# Substitutions in a minibinder for an HPt domain

The target is an HPt domain-containing protein from unclassified Bacteroidota.

Target sequence: MIQLDLSYLQTISRGDQTFIKEMLTMFLTTTFPELTELKQHAASQSLDMLGSTAHKMKAPIQILGVPVVSDLVLEIETIGKFHVGADSLPQKIELLEGYLKELENQINAILKA

Starting binder sequence: QPYAAVFAYIRVLLRLEGRYERRLRELRRRGRDRRRDRREERELEALIRAVQTAIFEILADALQDERRREDQ

All structures and binding outcomes here are computed predictions, untested by experiment.

## Helix 1 and its neighbors

Problem. The binder's Tyr20, in helix 1, hydrogen-bonds to the backbone of target Ile12 and lies against target Arg14. Would histidine in place of Tyr20 tighten or loosen the predicted grip?

Solution. Tighten it, so this mutant becomes the baseline, the design on which subsequent substitutions are made. Histidine keeps both interactions. Binder Leu16 gains contact with target Ile12, although binder Glu43 loses its salt bridge to target Arg14. The smaller ring may let its neighbors settle better.

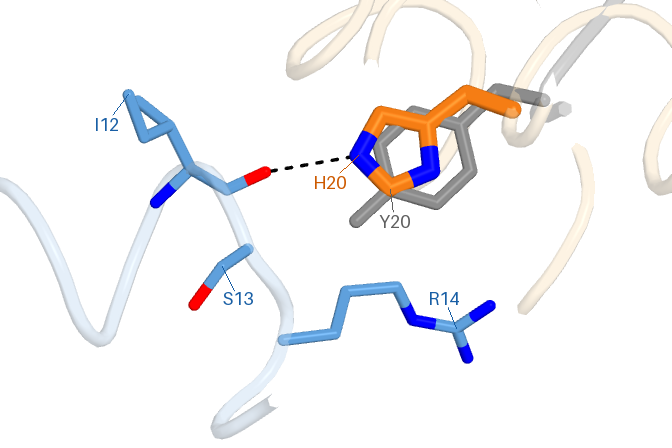
Histidine (orange) in place of Tyr20 (gray), with target Ile12, Ser13 and Arg14 (blue). The close-ups each come from a single predicted structure, whose polar contacts are dashed; only those that persist from model to model count as bonds in the text.

Problem. Binder Val12 rests on target Phe19, Glu22, Met23 and Met26, and Asp65, in helix 2, on target His55. Do isoleucine in place of Val12 and histidine in place of Asp65 leave predicted binding intact?

Solution. Yes, essentially untouched, and the baseline stands. The isoleucine loses target Met26, while the histidine shifts to target Ser52. Gains and losses may cancel.

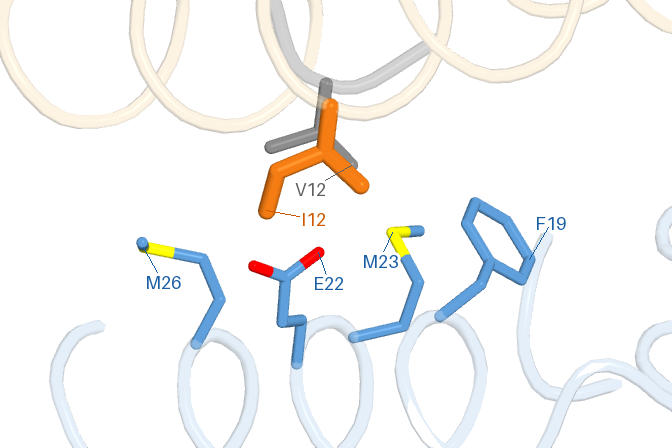
Isoleucine in place of Val12, with target Phe19, Glu22, Met23 and Met26.

Problem. Binder Pro2, in a loop, grazes target Lys56, while Leu16 contacts target Ile12, Ser13 and Phe19. With serine in place of Pro2 and alanine in place of Leu16, is the mutant expected to keep, gain or lose binding?

Solution. It likely keeps it, and the baseline stays. However, the binder docks differently and neither new residue makes steady contact, so this says little about Leu16's role in the original pose.

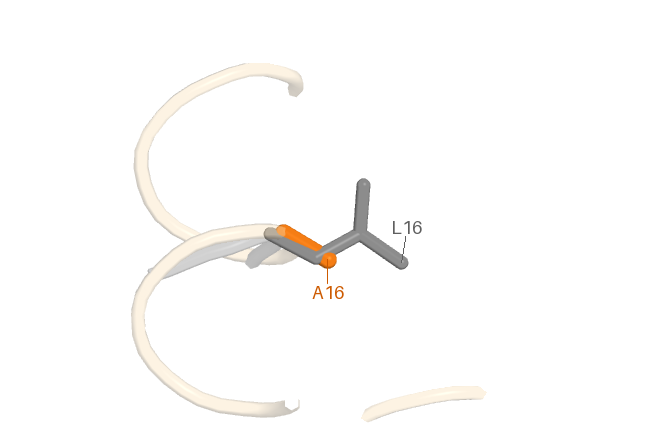
Alanine in place of Leu16, with the old binder overlaid on the new pose.

Problem. Binder Arg19 forms a salt bridge with target Asp16, and Asp65 touches target His55. Might lysine in place of Arg19, with histidine in place of Asp65, be expected to bind more poorly?

Solution. No; it should bind better, and both substitutions enter the baseline. Lysine preserves the bridge, while histidine contacts target His55 and Ser52, hydrogen-bonding to the serine. That bond may help, but His65 brought no gain in its earlier pairing, so neither substitution earns sole credit.

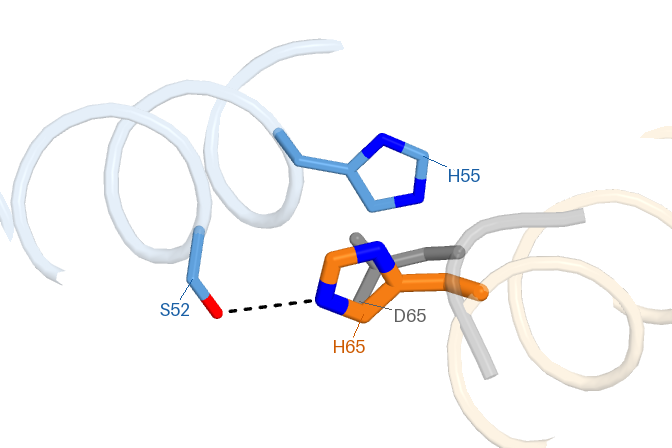
Histidine in place of Asp65, with target Ser52 and His55.

Problem. Binder Leu13 leans on target Phe19, and His20 contacts target Ile12, Ser13 and Arg14. Would phenylalanine in place of Leu13 and glutamate in place of His20 tighten or loosen the modelled grip?

Solution. Loosen it greatly; both are dropped. Phenylalanine additionally reaches target Ile12, Met23 and Ile63, but glutamate loses the backbone hydrogen bond and only skims the surface. Crowding by the ring, the missing bond, or both could be responsible.

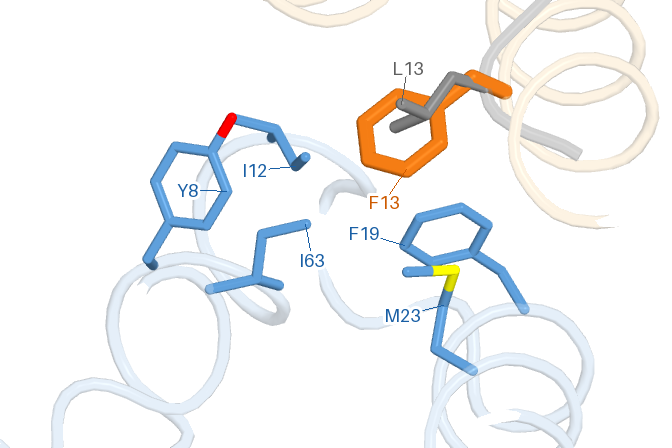
Phenylalanine in place of Leu13, with target Tyr8, Ile12, Phe19, Met23 and Ile63.

Problem. Binder Arg15 pairs with target Glu22, and Glu40, in helix 2, with target Arg14. Does tyrosine in place of both Arg15 and Glu40 leave predicted binding intact?

Solution. No, it impairs binding severely and is discarded. The pose changes, and neither tyrosine finds a lasting contact. Uncharged rings cannot replace salt bridges, which probably help orient the binder.

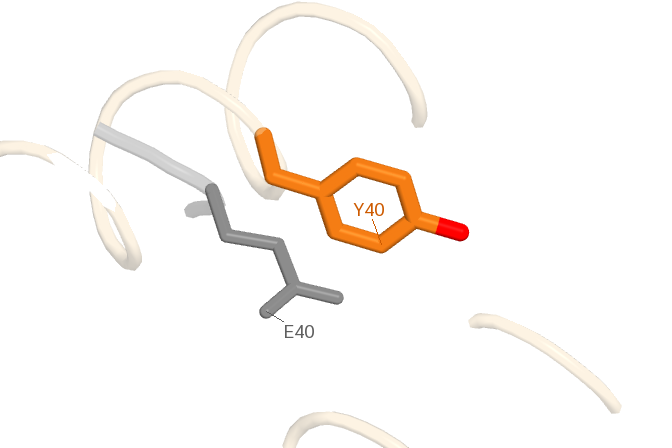
Tyrosine in place of Glu40, with the old binder overlaid on the new pose.

Problem. Binder Ala8 brushes target Met26, and Val12 sits on target Phe19, Glu22, Met23 and Met26. Should glycine in place of Ala8 and isoleucine in place of Val12 keep, gain or lose predicted binding?

Solution. The mutant likely gains binding and becomes the baseline. Isoleucine retains valine's partners, glycine still brushes target Met26, and binder Tyr9 gains a hydrogen bond to target Thr30. Glycine may make room for the larger isoleucine a turn away, though their contributions are not separated.

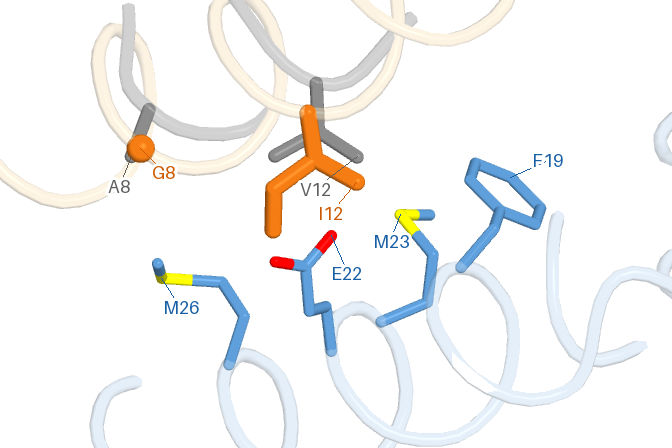
Isoleucine in place of Val12 and glycine in place of Ala8, with target Phe19, Glu22, Met23 and Met26.

Problem. Binder Ile12 and Leu16 both cover the largely hydrophobic patch around target Phe19. Might arginine in place of Ile12 and glutamate in place of Leu16 be expected to bind more poorly?

Solution. No; binding should be similar, and the baseline remains. The binder adopts another pose in which neither residue steadily touches the target, so this is no evidence that the patch accepts charges.

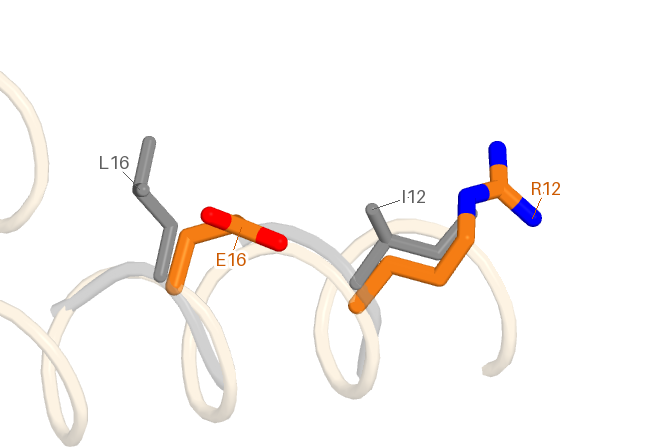
Arginine in place of Ile12 and glutamate in place of Leu16, with the old binder overlaid on the new pose.

Problem. Binder Leu16 spans target Ile12, Ser13 and Phe19. Would alanine in place of Leu16, on its own, tighten or loosen the predicted grip?

Solution. Loosen it sharply, so leucine stays. Alanine reaches only target Phe19. This pose seems to need leucine's bulk, since the mutants that tolerated its loss docked differently.

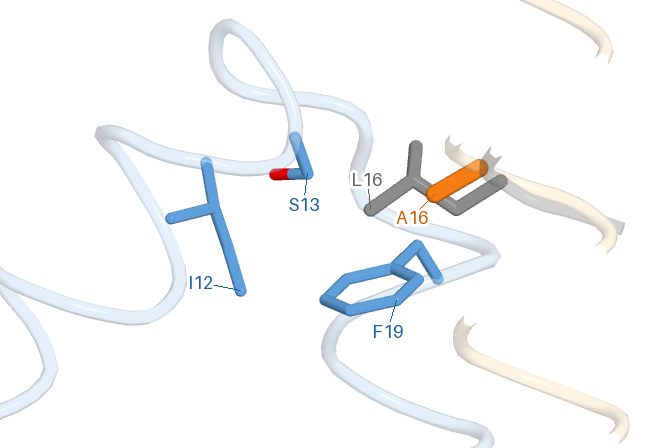
Alanine in place of Leu16, with target Ile12, Ser13 and Phe19.

## Along helix 2

Problem. Binder Leu47 nestles against target Thr11 and Arg14. Does phenylalanine in place of Leu47 leave modelled binding intact?

Solution. No, it impairs binding badly and is not kept. The partners are unchanged, so contacts do not explain the loss. The large benzene ring may fit awkwardly.

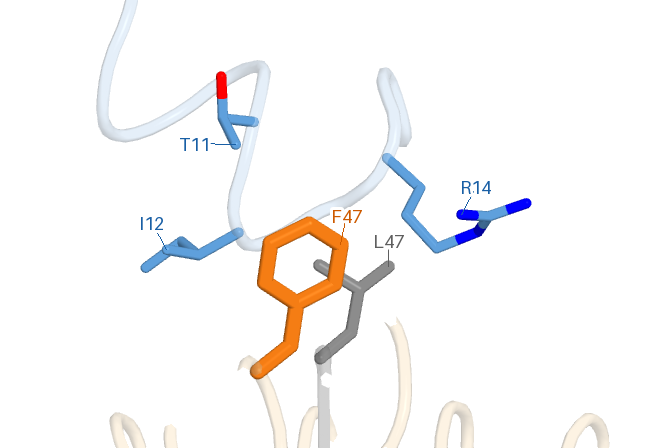
Phenylalanine in place of Leu47, with target Thr11, Ile12 and Arg14.

Problem. Binder Asp61 touches target His55 and makes a backbone hydrogen bond to it. Is alanine in place of Asp61 expected to keep, gain or lose binding?

Solution. It likely gains binding and joins the baseline. Alanine only grazes target His55 and Lys56, but binder His65 now reaches target Thr53, and binder Arg68 and Arg69 meet target Met49. A small, neutral side chain may let the helix end lie closer.

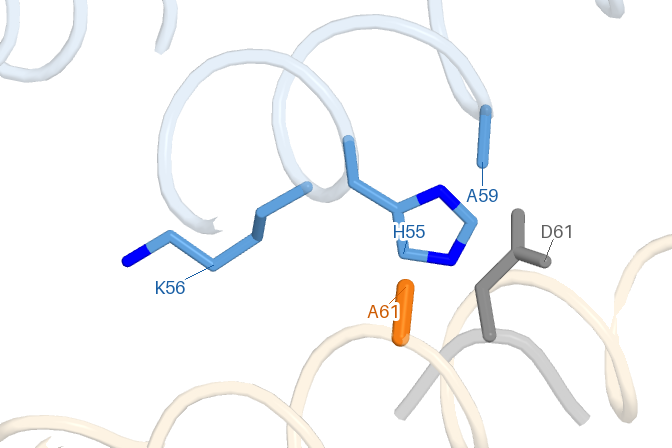
Alanine in place of Asp61, with target His55, Lys56 and Ala59.

Problem. Binder Leu47 now contacts target Thr11, Ile12 and Arg14, and Arg68 contacts target Asp48 and Met49. Might histidine in place of Leu47 and leucine in place of Arg68 be expected to bind more poorly?

Solution. No; binding should be similar, leaving the baseline unchanged. Histidine loses only target Arg14, and leucine keeps arginine's partners. Position 47 may accommodate a ring smaller and more polar than phenylalanine's.

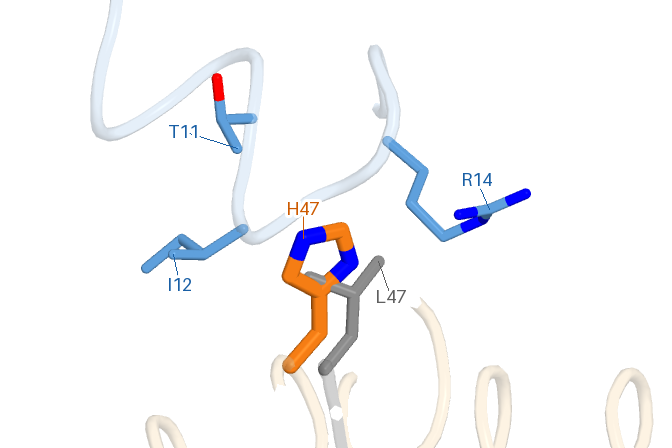
Histidine in place of Leu47, with target Thr11, Ile12 and Arg14.

## Near target Arg14 and Met49

Problem. Binder Arg23, in helix 1, sits near the likewise positive target Arg14. Would histidine in place of Arg23 tighten or loosen the predicted grip?

Solution. Loosen it greatly, so arginine stays. No reliable pose emerges, leaving contacts unable to explain why relieving an apparent repulsion hurts. Arginine might support the binder's own structure.

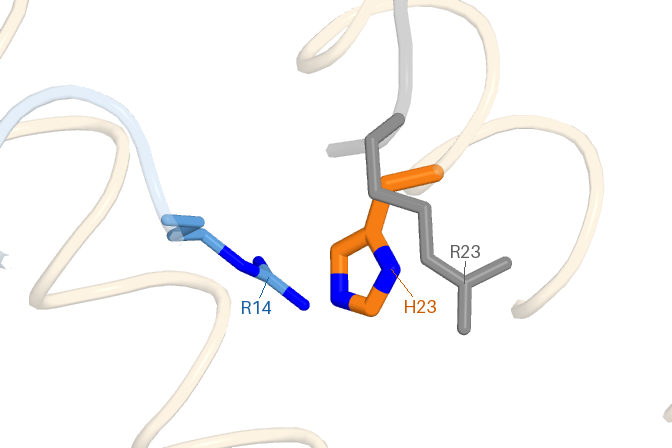
Histidine in place of Arg23, overlaid on the earlier pose, with target Arg14.

Problem. Binder Arg68 lies against target Asp48 and Met49. Does leucine in place of Arg68, alone, leave predicted binding intact?

Solution. Yes, essentially untouched, and the baseline holds. Leucine meets the same residues, suggesting that packing matters more here than charge.

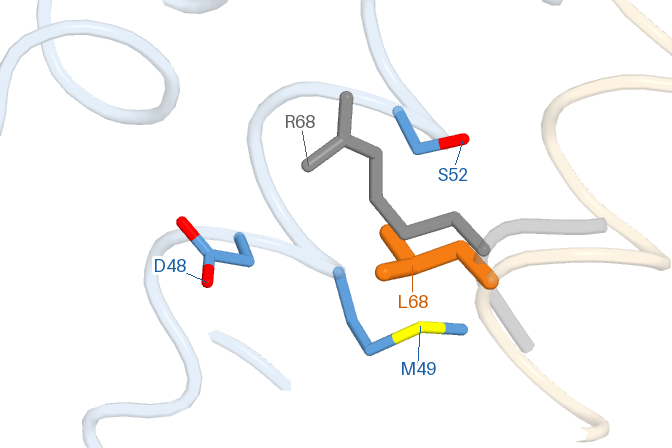
Leucine in place of Arg68, with target Asp48, Met49 and Ser52.

Problem. Binder Arg30, in helix 1, has no steady target partner, while Arg68 touches target Asp48 and Met49. With glycine in place of Arg30 and leucine in place of Arg68, is binding expected to hold, rise or fall?

Solution. It likely holds, and neither is adopted. Leucine behaves as before, and glycine makes no lasting contact, so position 30 seems to contribute little.

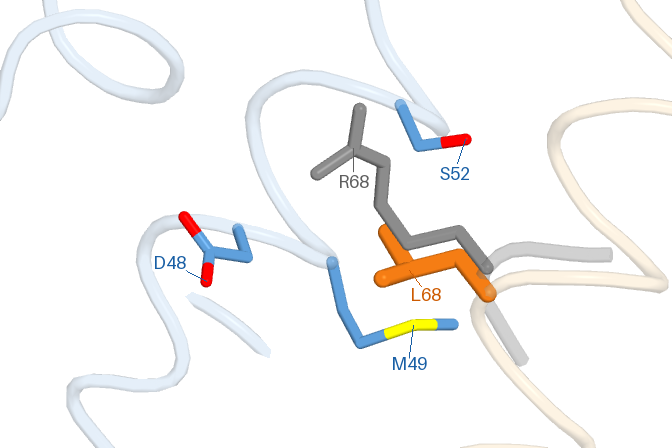
Leucine in place of Arg68, with target Asp48, Met49 and Ser52.

## The middle of helix 2

Problem. Binder Val51 makes no consistent target contact. Might isoleucine in place of Val51 be expected to bind more poorly?

Solution. No; binding should be similar, and valine stays. Isoleucine just reaches target Ile12, while binder Ile58 loses target Ile63, perhaps an even trade.

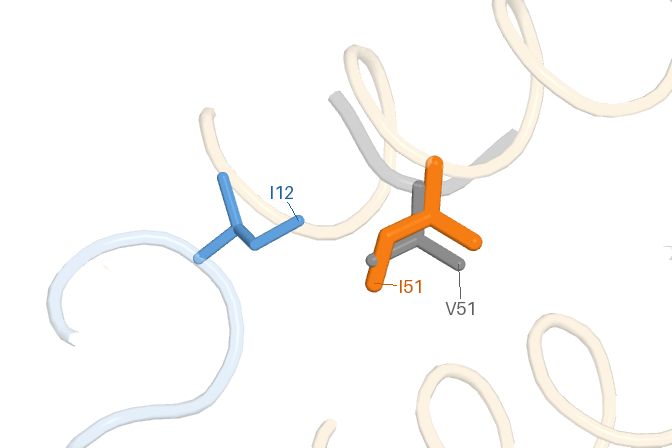
Isoleucine in place of Val51, with target Ile12.

Problem. Binder Ala54 touches target Ile63. Would leucine in place of Ala54 tighten or loosen the predicted grip?

Solution. Neither, likely, so alanine remains. Leucine adds contact with target Tyr8, but binder Ile58 again leaves target Ile63. The extra bulk may merely redistribute packing.

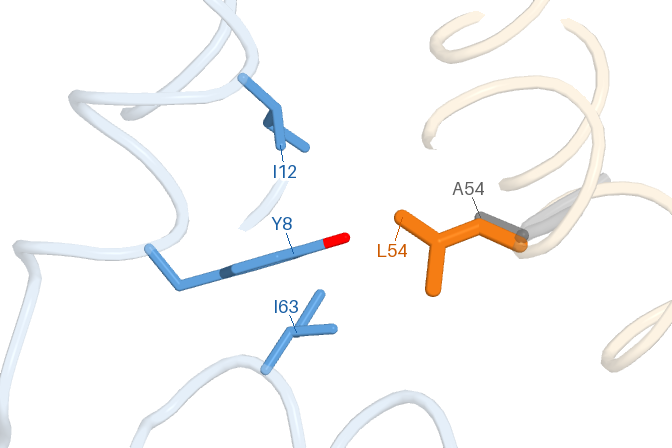
Leucine in place of Ala54, with target Tyr8, Ile12 and Ile63.

Problem. Binder Ala62 skims target Lys56. Does glycine in place of Ala62 leave predicted binding intact?

Solution. Yes, essentially untouched, and the baseline is retained. Glycine makes the same faint contact, so the methyl group probably adds little.

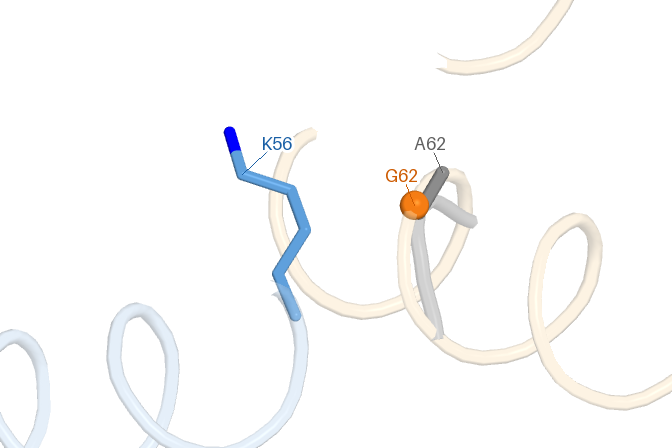
Glycine in place of Ala62, with target Lys56.

## The whole interface

The best design is the baseline reached with alanine in place of Asp61, which also carries Gly8, Ile12, Lys19, His20 and His65. Its interface is confidently modelled, and it is predicted to bind far better than the starting binder.

Its sequence: QPYAAVFGYIRILLRLEGKHERRLRELRRRGRDRRRDRREERELEALIRAVQTAIFEILAAALQHERRREDQ

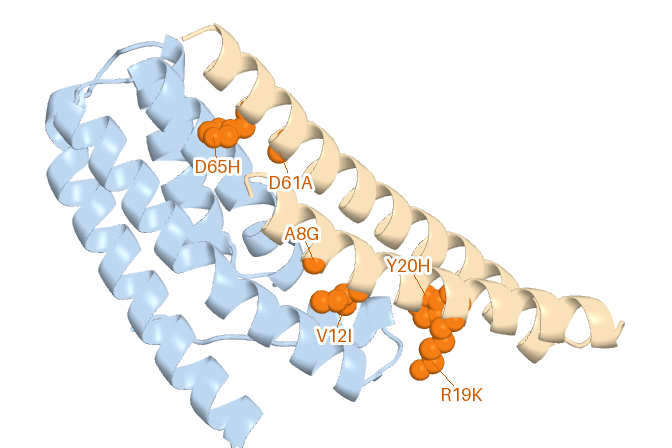
The whole complex, with the target pale blue, the binder pale orange and the substituted side chains as orange spheres.

The predictions favor a hydrophobic face on helix 1, with binder Tyr9, Ile12, Leu13 and Leu16 covering target Phe19, Met23 and Met26. Around it they favor histidine at binder position 20, bonded to the backbone of target Ile12, and complementary charges: binder Arg15 to target Glu22, binder Lys19 to target Asp16, and binder Glu40 to target Arg14. On helix 2, they favor leucine-sized packing at position 47, a small neutral residue at 61, and His65 bonded to target Ser52, while 51, 54, 62 and 68 allow some variation.

In this pose they disfavor alanine at 16, phenylalanine at 47 and histidine at 23, along with two pairings: phenylalanine at 13 with glutamate at 20, and tyrosines at 15 and 40.